Biochemist: This site on a ferritin-like domain-containing protein is a helical surface crowded with carboxylates and lysines, and an antibody has to compensate for any water it strips from them.

The target is: MKNLEELFEHQLQDLYSAESQLVKALPKMVENANDAKLKKAFEDHLEETKEHKTRLEEICKELKIDPKEETCKAMQGLVKEASDFMKEVKDKEVLDAGIIAEAQRVEHYEISGYGTAVRYAKELGHKDIAKKLQKTLDEEYNADKVLNDLAEKRLNRKAK

The starting Fv is: VH: QVQLVQSGAEVKKPGASVKVSCKASGYTFTARYPNWVRQAPGQGLEWMGEISSFSGRTYYDEKFQGRVTMTRDTSISTAYMELSRLRSDDTAVYYCARAKRSFSSGMDYWGQGTTVTVSS VL: DIQMTQSPSFLSASVGDRVTITCRASQSVSDYLAWYQQKPEKAPKRLIYKASTLDSGVPSRFSGSGSGTEFTLTISSLQPEDFATYYCQQSDLITRTFGQGTKLEIK

Backbone model:
């Protein structure tokens, strides 16, 4: 990579791969979650993630970038860990607790990635693209907040 | 300009069904969740359910489970709510409203309401 | 599941008064709370979302506060157009629940 624009292009391609992998992984997380609110959170986020993927396609088209040129190895690892955990664990409460933990790692990866992409878009003068990426970043923060609140409710029940 | 325009008033007999439409304009219909809320005369607001315009997935309040069906037609940006086996206590104004996927946003735009009267 | 209780159910006040409406949840709802204003024969209008975020175009005399189980809507200086019924509403990700409403009348 020779400059900030090429670095930005790489971030968009990495995020597109990450979102594409998450679209495939979220249905399994819905299926394995036992808590009704946790299932709803993943179902809503699946719909949201499909929009994030489409938004990246639109951005890449505007910038004349092939979004499929890169594979996000970090998301491959995160998805693999979540998949292995769901196959291994049978206790419903342990399974839900661990699924939340794995999902939060995914969200924090995306928060970091989109935060970086927003900064690069602004520095490069791509103001409208920066707004689109910020919208996705805000949605990822919200997804993480939902998961955190679900985890806290579990702790509150145990604090009798 | 965001608008939700509902179908006109309806008068029904007990045991019938009613289907109310809500046509959306001024925004990307598939990016929001139509919700249905009713209000009986002199009473408060009562949430009935929600549908994803994108996927068609529905969530109903328990008291309407088995009697309510929510659908949408993305080609004409329209949501529908059908309530079957009507009773006199289903007399109310029925509102459509939209919500974002963000659960903390509430319902930012509302239709004008549809009066449904159920009487013998 | 979650019960939402508003107090008071009725409130009589004069133009210029500061009024406070309270909404209490039977369980914690984080900040997943909205406030609505409804005038007679009209659809509700959202005033506040995320417990404290003022909706676009809503006068700054309206404010919301609270988190968890107790929430407050405040009108700092009541105006003639503020006489209406006010509702709180929570979301628990699956369902939405309204409080019973607070009718605000002119004294």
């Amino acid at each position: 990579m020779k400059n900030l624009e090429e670095l930005f292009e790489h971030q968009l391609q990495d995020l597109y791969s990450a979102e594409s992998q998450l679209v495939k992984a979220l249905p399994k997380m819905v299926e394995n979650a036992n808590d009704a609110k946790l299932k709803k959170a993943f179902e809503d986020h699946l719909e949201e993630t499909k929009e994030h993927k489409t938004r990246l396609e639109e951005i890449c088209k505007e910038l004349k970038i092939d979004p499929k040129e890169e594979t996000c190895k970090a998301m491959q690892g995160l998805v693999k860990e979540a998949s292995d955990f769901m196959k291994e664990v049978k206790d419903k409460e342990v399974l839900d607790a661990g699924i939340i933990a794995e999902a939060q790692r995914v969200e924090h990866y995306e928060i970091s990635g989109y935060g970086t992409a927003v900064r690069y878009a602004k520095e490069l003068g791509h103001k409208d693209i920066a707004k689109k990426l910020q919208k996705t970043l805000d949605e990822e923060y919200n997804a993480d907040k939902v998961l955190n609140d679900l985890a806290e409710k579990r702790l509150n029940r145990k604090a009798k | 300009q965001v608008q939700l325009v509902q179908s006109g008033a309806e008068v029904k007999k007990p045991g019938a069904s009613v289907k109310v439409s809500c046509k959306a304009s001024g925004y990307t219909f598939t990016a929001r969740y139509p919700n249905w809320v009713r209000q009986a005369p002199g009473q408060g607001l009562e949430w009935m359910g929600e549908i994803s315009s994108f996927s068609g997935r529905t969530y109903y309040d328990e008291k309407f489970q088995g009697r309510v069906t929510m659908t949408r037609d993305t080609s004409i940006s329209t949501a529908y709510m059908e309530l079957s086996r009507l009773r006199s206590d289903d007399t109310a104004v029925y509102y459509c409203a939209r919500a974002k996927r963000s659960f903390s946003s509430g319902m930012d735009y509302w239709g004008q309401g549809t009066t449904v009267t159920v009487s013998s | 599941d979650i019960q939402m209780t508003q107090s008071p159910s009725f409130l009589s006040a004069s133009v210029g008064d500061r009024v406070t409406i309270t909404c209490r949840a039977s369980q914690s709802v984080s900040d997943y709370l909205a406030w609505y204003q409804q005038k007679p024969e009209k659809a509700p209008k959202r005033l506040i979302y995320k417990a404290s975020t003022l909706d676009s175009g809503v006068p700054s005399r309206f404010s919301g506060s609270g988190s968890g189980t107790e929430f407050t809507l405040t009108i700092s200086s009541l105006q003639p157009e503020d006489f209406a019924t006010y509702y709180c509403q929570q979301s628990d990700l699956i369902t939405r629940t309204f409080g019973q409403g607070t009718k605000l009348e002119i004294k």

Structural biologist: The structures and binding effects we discuss are all computed, not measured. H: and L: mark the antibody's heavy and light chains, each numbered sequentially, and target residues have no prefix. Each mutant is built on and compared with the baseline, the best design so far.

Biochemist: What happens with H:Tyr33 to Thr plus L:Tyr32 to Arg?

Structural biologist: H:Tyr33 hydrogen-bonds to Asp44 and Glu47, while L:Tyr32 lies against Asp149 and hydrogen-bonds to it. Predicted affinity falls. No reliable binding geometry emerges, but threonine is probably too short to replace tyrosine, and arginine may fit poorly despite its complementary charge.

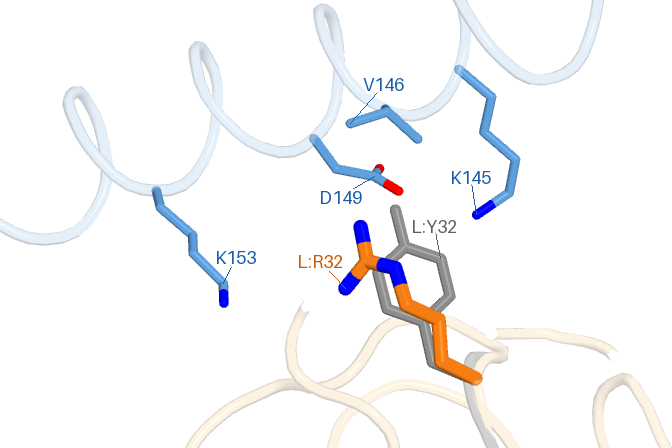
L:Tyr32 to Arg is overlaid on the baseline pose near Asp149, with the old side chain gray, the new one orange and target residues blue. The close-ups each come from a single predicted structure, whose polar contacts are dashed; the description keeps to bonds found in a majority of the models.

Biochemist: And H:Arg57 to Asn with H:Arg101 to Met?

Structural biologist: H:Arg57 forms salt bridges with Glu43 and Glu47, and H:Arg101 with Glu47 and Glu51. The pair is predicted to be deleterious. The new contacts are uncertain, though removing two positive charges from a glutamate cluster is a plausible cost.

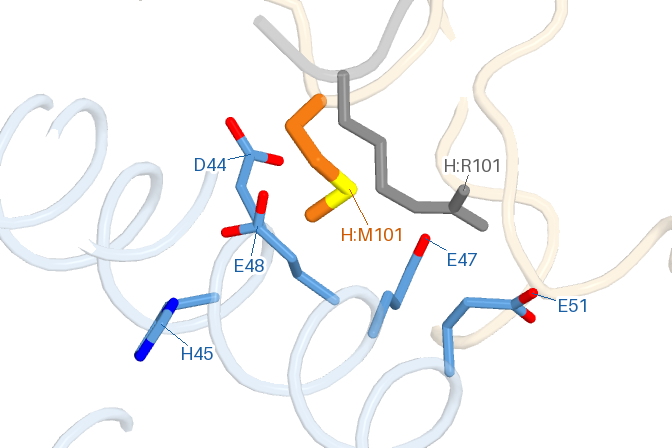
H:Arg101 to Met is shown beside Glu47, Glu48 and Glu51.

Biochemist: What about L:Asp92 to Leu alone?

Structural biologist: The aspartate rests against Lys37. Leucine is disfavored by the calculation. Its placement is unresolved, but I suspect a carboxylate suits that lysine better than a hydrocarbon does, even without a salt bridge.

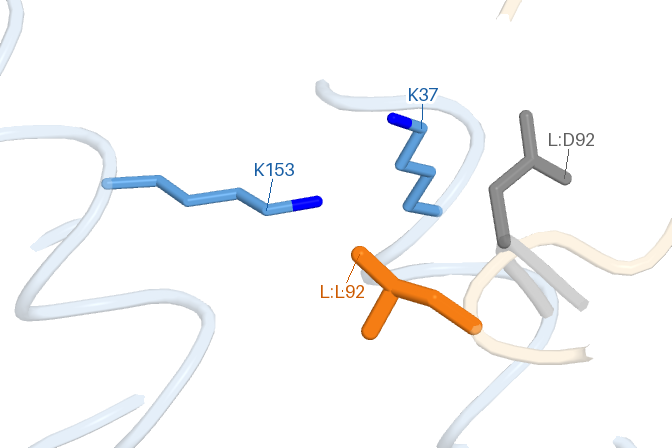
L:Asp92 to Leu is overlaid on the baseline pose near Lys37 and Lys153.

Biochemist: How does H:Ala99 to Arg fare with H:Arg101 to Phe?

Structural biologist: H:Ala99 has no consistent partner, while H:Arg101 lies along Glu47 and Glu48 besides making its salt bridges. Predicted affinity rises, and both mutations enter the baseline. H:Arg99 forms a salt bridge with Asp44, despite nearby Lys40. H:Phe101 covers Glu47, Glu48 and Glu51, and H:Ser102 gains a hydrogen bond to Asn142. The charge may be better placed now, with the ring using the glutamates' methylene groups, but neither mutation can be credited alone.

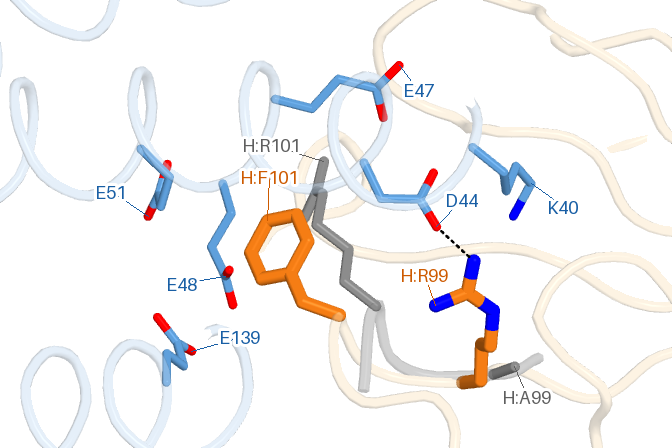
H:Ala99 to Arg and H:Arg101 to Phe are shown with Lys40, Asp44, Glu47, Glu48 and Glu51.

Biochemist: What does H:Ser52 to Thr do?

Structural biologist: The serine hydrogen-bonds to Glu47. The mutation is predicted to be neutral, so the baseline keeps serine. Threonine makes no stable contact, and H:Tyr33 and H:Ser55 also lose their bonds to Glu47. A new salt bridge from H:Arg32 to Glu51 may compensate.

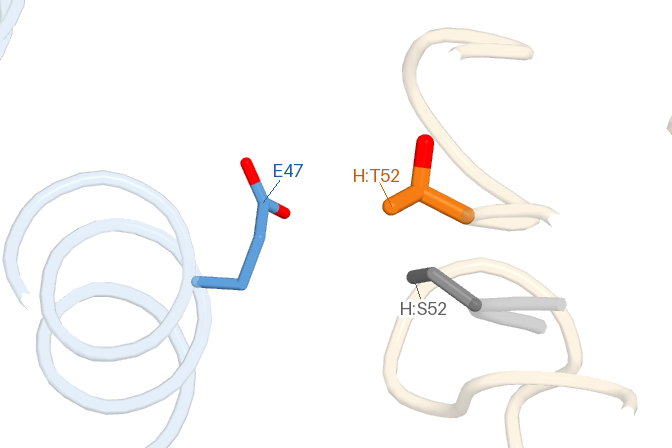
H:Ser52 to Thr is shown beside Glu47.

Biochemist: Suppose we combine H:Ser55 to Thr and H:Arg57 to Asn.

Structural biologist: H:Ser55 hydrogen-bonds to Glu47, and H:Arg57 pairs with Glu43. This mutant is predicted to bind far worse. There is no dependable structure, but asparagine cannot form a salt bridge, and threonine's methyl might crowd the loop.

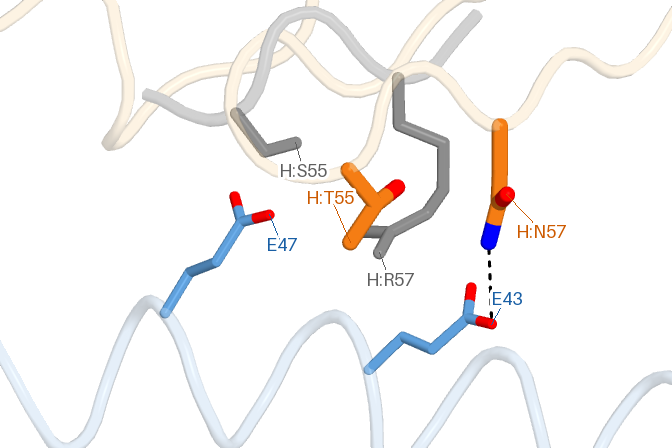
H:Ser55 to Thr and H:Arg57 to Asn are shown with Glu43 and Glu47.

Biochemist: And H:Arg99 to Tyr with L:Ile94 to Phe?

Structural biologist: H:Arg99 pairs with Asp44, and L:Ile94 nestles against Ala36, Lys37 and Lys40. Predicted affinity falls sharply. Without a trustworthy model of the complex, I can only infer a lost charge pair, excess aromatic bulk, or both.

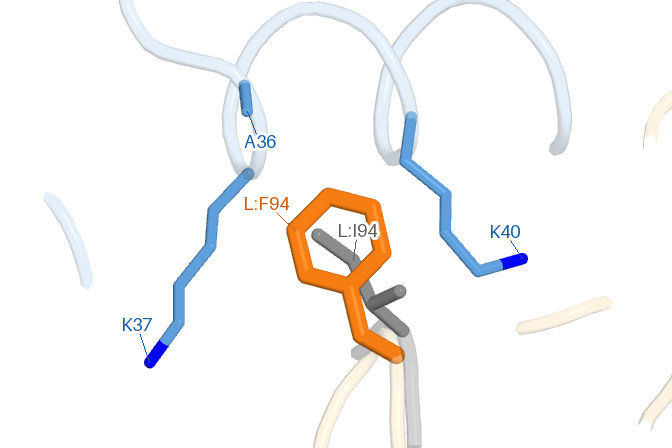
L:Ile94 to Phe is shown with Ala36, Lys37 and Lys40.

Biochemist: What about H:Arg57 to Ser with L:Ser30 to Arg?

Structural biologist: H:Arg57 holds Glu43, while L:Ser30 hydrogen-bonds to Lys145 and Asp149. The combination is strongly disfavored by the calculation. Its geometry is unclear, but it gives up a salt bridge, and Lys145 may repel the incoming arginine.

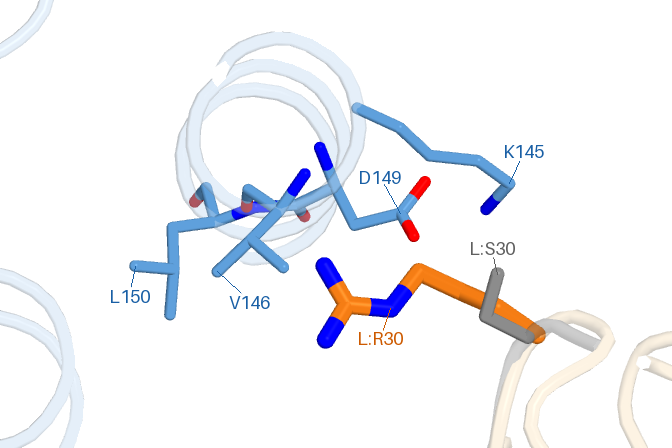
L:Ser30 to Arg is overlaid on the baseline pose near Lys145 and Asp149.

Biochemist: And H:Arg57 to Gly with L:Ser28 to Lys?

Structural biologist: The arginine's partner is again Glu43, and L:Ser28 only grazes Lys153. These mutations are predicted to be very harmful. The contacts cannot be assigned, though glycine presumably forfeits both charge and packing, and the added lysine could face a like charge.

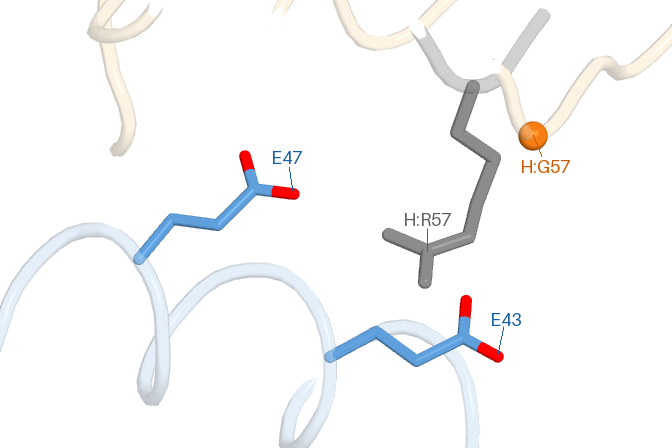
H:Arg57 to Gly is shown with Glu43 and Glu47.

Biochemist: How about H:Phe101 to Ile with L:Ser30 to Asn?

Structural biologist: The ring spans Glu47, Glu48 and Glu51, and the serine links Lys145 and Asp149. The mutant is predicted to bind worse. Isoleucine reaches only Glu48, and asparagine touches Asp149 without serine's hydrogen bonds. Either loss could be responsible.

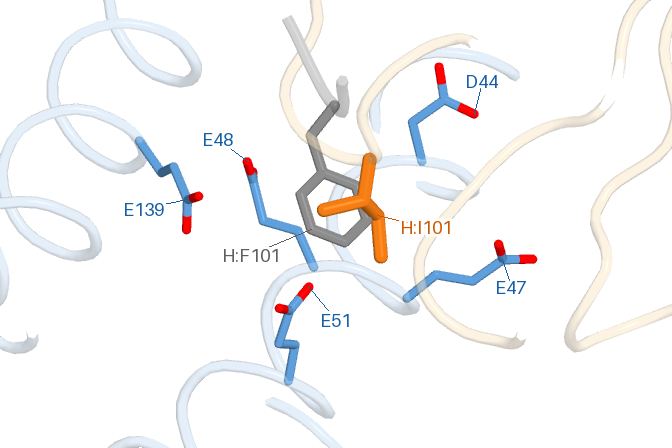
H:Phe101 to Ile is shown with Glu47, Glu48 and Glu51.

Biochemist: What follows from H:Ser52 to Lys plus L:Leu93 to Asp?

Structural biologist: H:Ser52 bonds to Glu47. L:Leu93 sits against Lys37, Val146 and Leu150, and its backbone hydrogen-bonds to Lys40. Predicted affinity falls steeply. No clear pose results, but a carboxylate probably suits that nonpolar patch badly, and lysine may be too long for serine's place.

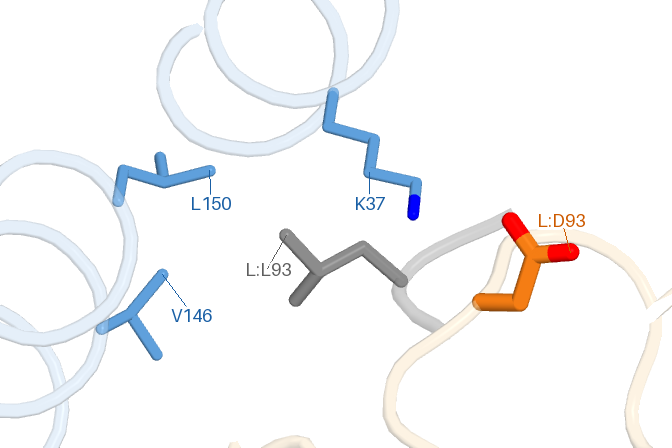
L:Leu93 to Asp is overlaid on the baseline pose near Lys37, Val146 and Leu150.

Biochemist: And H:Arg32 to Ile with L:Leu93 to Glu?

Structural biologist: H:Arg32 lies near the like-charged Lys135, and the leucine occupies the patch just described. The pair is predicted to be strongly deleterious. The structure is again uncertain. Burying a carboxylate may outweigh any relief of repulsion, although the isoleucine could carry its own cost.

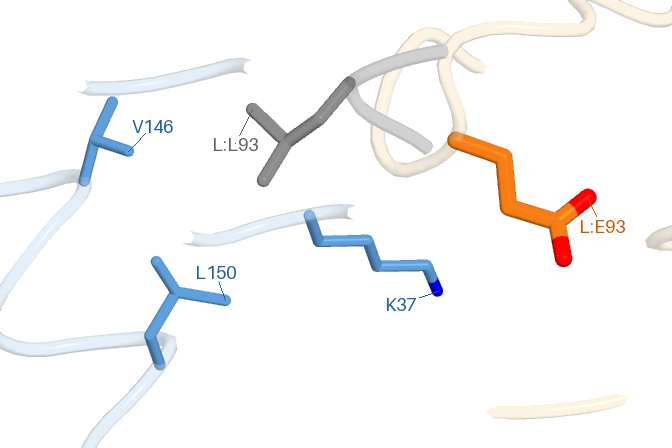
L:Leu93 to Glu is overlaid on the baseline pose near Lys37, Val146 and Leu150.

Biochemist: What about H:Ala31 to Gly?

Structural biologist: The alanine just brushes Glu51. Glycine is predicted to be beneficial and joins the baseline. Its contact with Glu51 remains marginal, and H:Phe54 loses its packing against Lys50, so the contacts do not explain the gain.

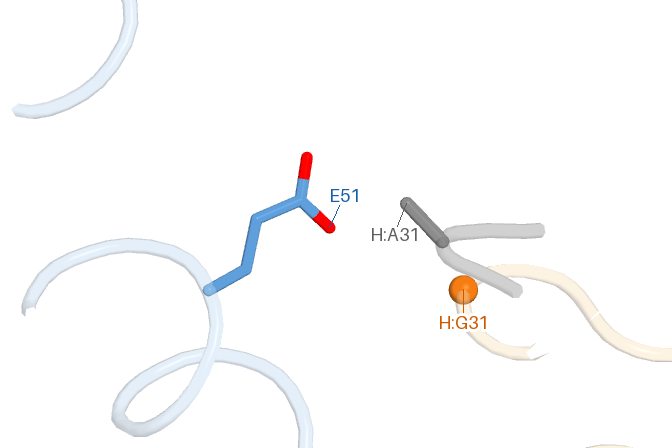
H:Ala31 to Gly is shown beside Glu51.

Biochemist: And H:Ser52 to Thr, now with H:Ser104 to Tyr?

Structural biologist: H:Ser52 bonds to Glu47, while H:Ser104 scarcely reaches Asn142. The pair is favored by the calculation, and both are carried forward. Threonine keeps the Glu47 bond here. Tyrosine hydrogen-bonds to Asp44 and lies against it and Val146, while H:Lys100 gains a salt bridge to Glu139. Some hydrogen bonds disappear, including the one from H:Tyr33 to Glu47. Threonine alone is predicted to be neutral on an earlier baseline, so tyrosine seems the likelier contributor, perhaps by filling unused space.

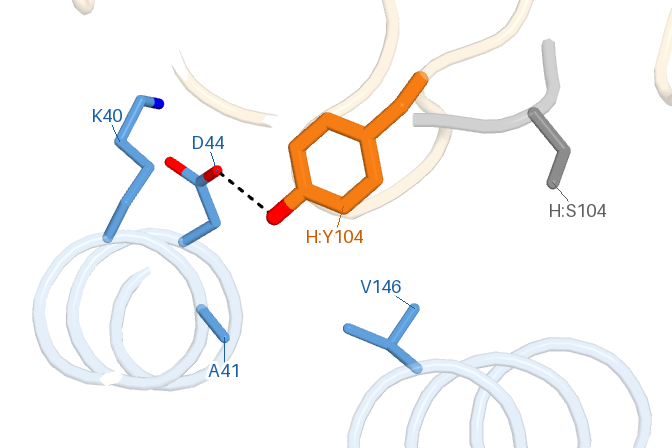
H:Ser104 to Tyr is shown near Asp44 and Val146, with the earlier binder overlaid on the mutant's pose.

Biochemist: What does L:Ser30 to Lys do by itself?

Structural biologist: The serine still links Lys145 and Asp149. Lysine is predicted to be very harmful. It forms a salt bridge with Glu152 but gives up both hydrogen bonds, and H:Lys100 loses Glu139. A small hydroxyl that both donates and accepts probably suits these adjacent opposite charges better.

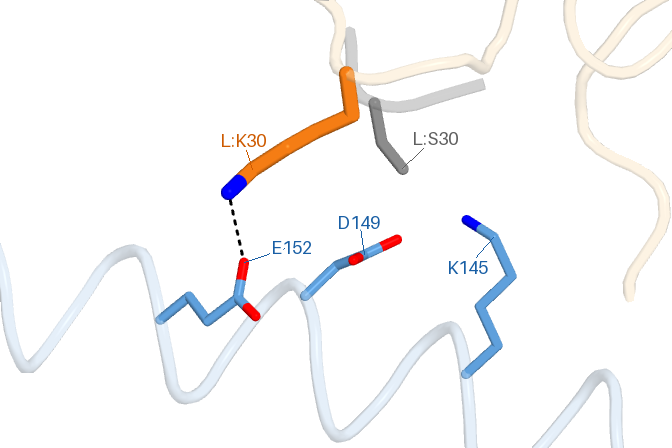
L:Ser30 to Lys is shown with Lys145, Asp149 and Glu152.

Biochemist: How about H:Thr52 to Phe with L:Lys50 to Tyr?

Structural biologist: H:Thr52 hydrogen-bonds to Glu47, and L:Lys50 to Asn142. This mutant is predicted to bind much worse. Tyrosine preserves the Asn142 bond and adds packing against Lys145. Phenylalanine touches Glu47 without a hydrogen bond, while H:Tyr33 and H:Phe54 lose their packing there, suggesting that the ring displaces its neighbors.

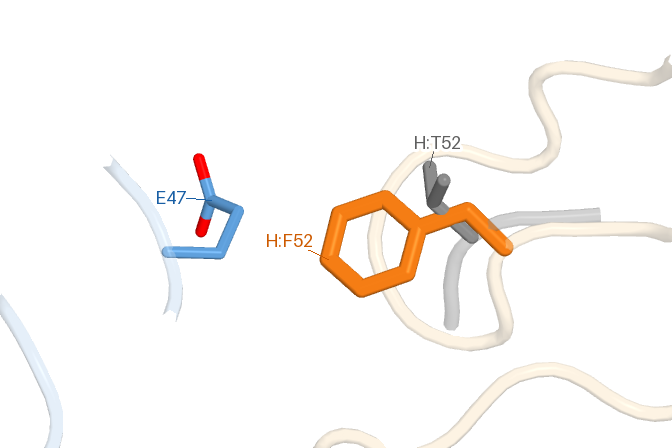
H:Thr52 to Phe is shown beside Glu47.

Biochemist: And H:Ser55 to Thr with H:Arg57 to Asn on this baseline?

Structural biologist: The serine still bonds to Glu47, and the arginine pairs with Glu43. Predicted affinity again falls sharply. Threonine has no lasting contact, and asparagine makes only a hydrogen bond to Glu43. New contacts from H:Phe103 to Val146 and H:Tyr104 to Asn142 apparently cannot make up the difference.

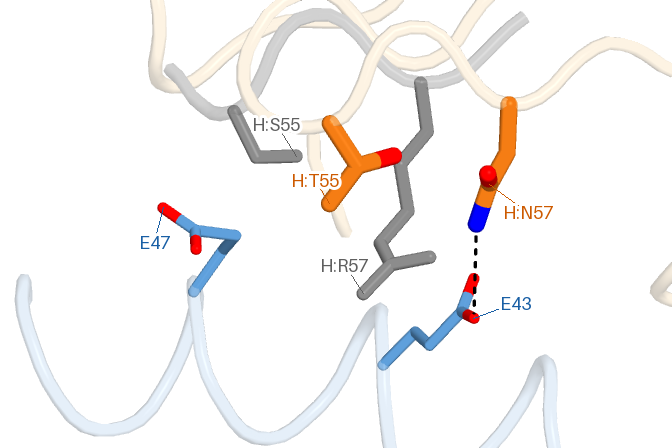
H:Ser55 to Thr and H:Arg57 to Asn are shown beside Glu43 and Glu47.

Biochemist: Which design comes out best overall?

Structural biologist: The one combining H:Ala31 to Gly, H:Ser52 to Thr, H:Ala99 to Arg, H:Arg101 to Phe and H:Ser104 to Tyr, with the light chain unchanged. It is predicted to bind far better than the start, and its interface is modelled with confidence.

Its sequence is: VH: QVQLVQSGAEVKKPGASVKVSCKASGYTFTGRYPNWVRQAPGQGLEWMGEITSFSGRTYYDEKFQGRVTMTRDTSISTAYMELSRLRSDDTAVYYCARRKFSFYSGMDYWGQGTTVTVSS VL: DIQMTQSPSFLSASVGDRVTITCRASQSVSDYLAWYQQKPEKAPKRLIYKASTLDSGVPSRFSGSGSGTEFTLTISSLQPEDFATYYCQQSDLITRTFGQGTKLEIK

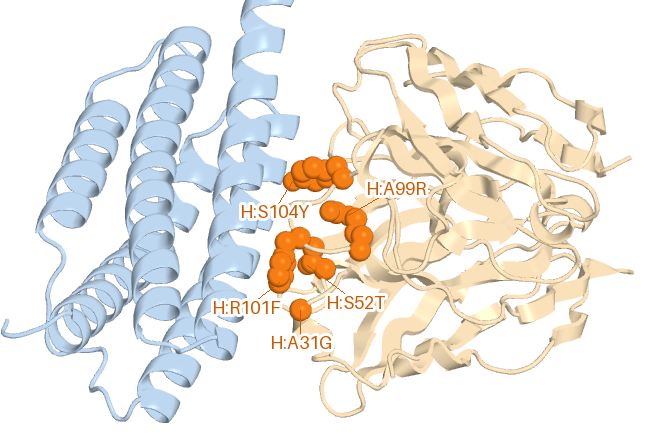
The whole complex is shown with the target pale blue, the binder pale orange and the side chains that differ from the start as orange spheres.

Biochemist: So what does this target want from a binder?

Structural biologist: Along the acidic stretch, the predictions favor well-placed positive charges, with H:Arg57 at Glu43 and H:Arg99 at Asp44. They also favor aromatic cover from H:Tyr33, H:Phe101 and H:Tyr104, and small hydroxyl residues, H:Thr52 and H:Ser55, around Glu47. H:Gly31 is preferred for reasons that remain unclear.

On the light chain, they favor L:Ser30 between Lys145 and Asp149, L:Tyr32 at Asp149, and L:Asp92 with the aliphatic L:Leu93 and L:Ile94 around Lys37.

They disfavor removing H:Arg57, replacing L:Leu93 with an acid, and putting long or bulky side chains in place of H:Thr52 or L:Ser30. Much of this rests on paired mutations, so the clearest individual evidence is for H:Gly31, L:Ser30 and L:Asp92.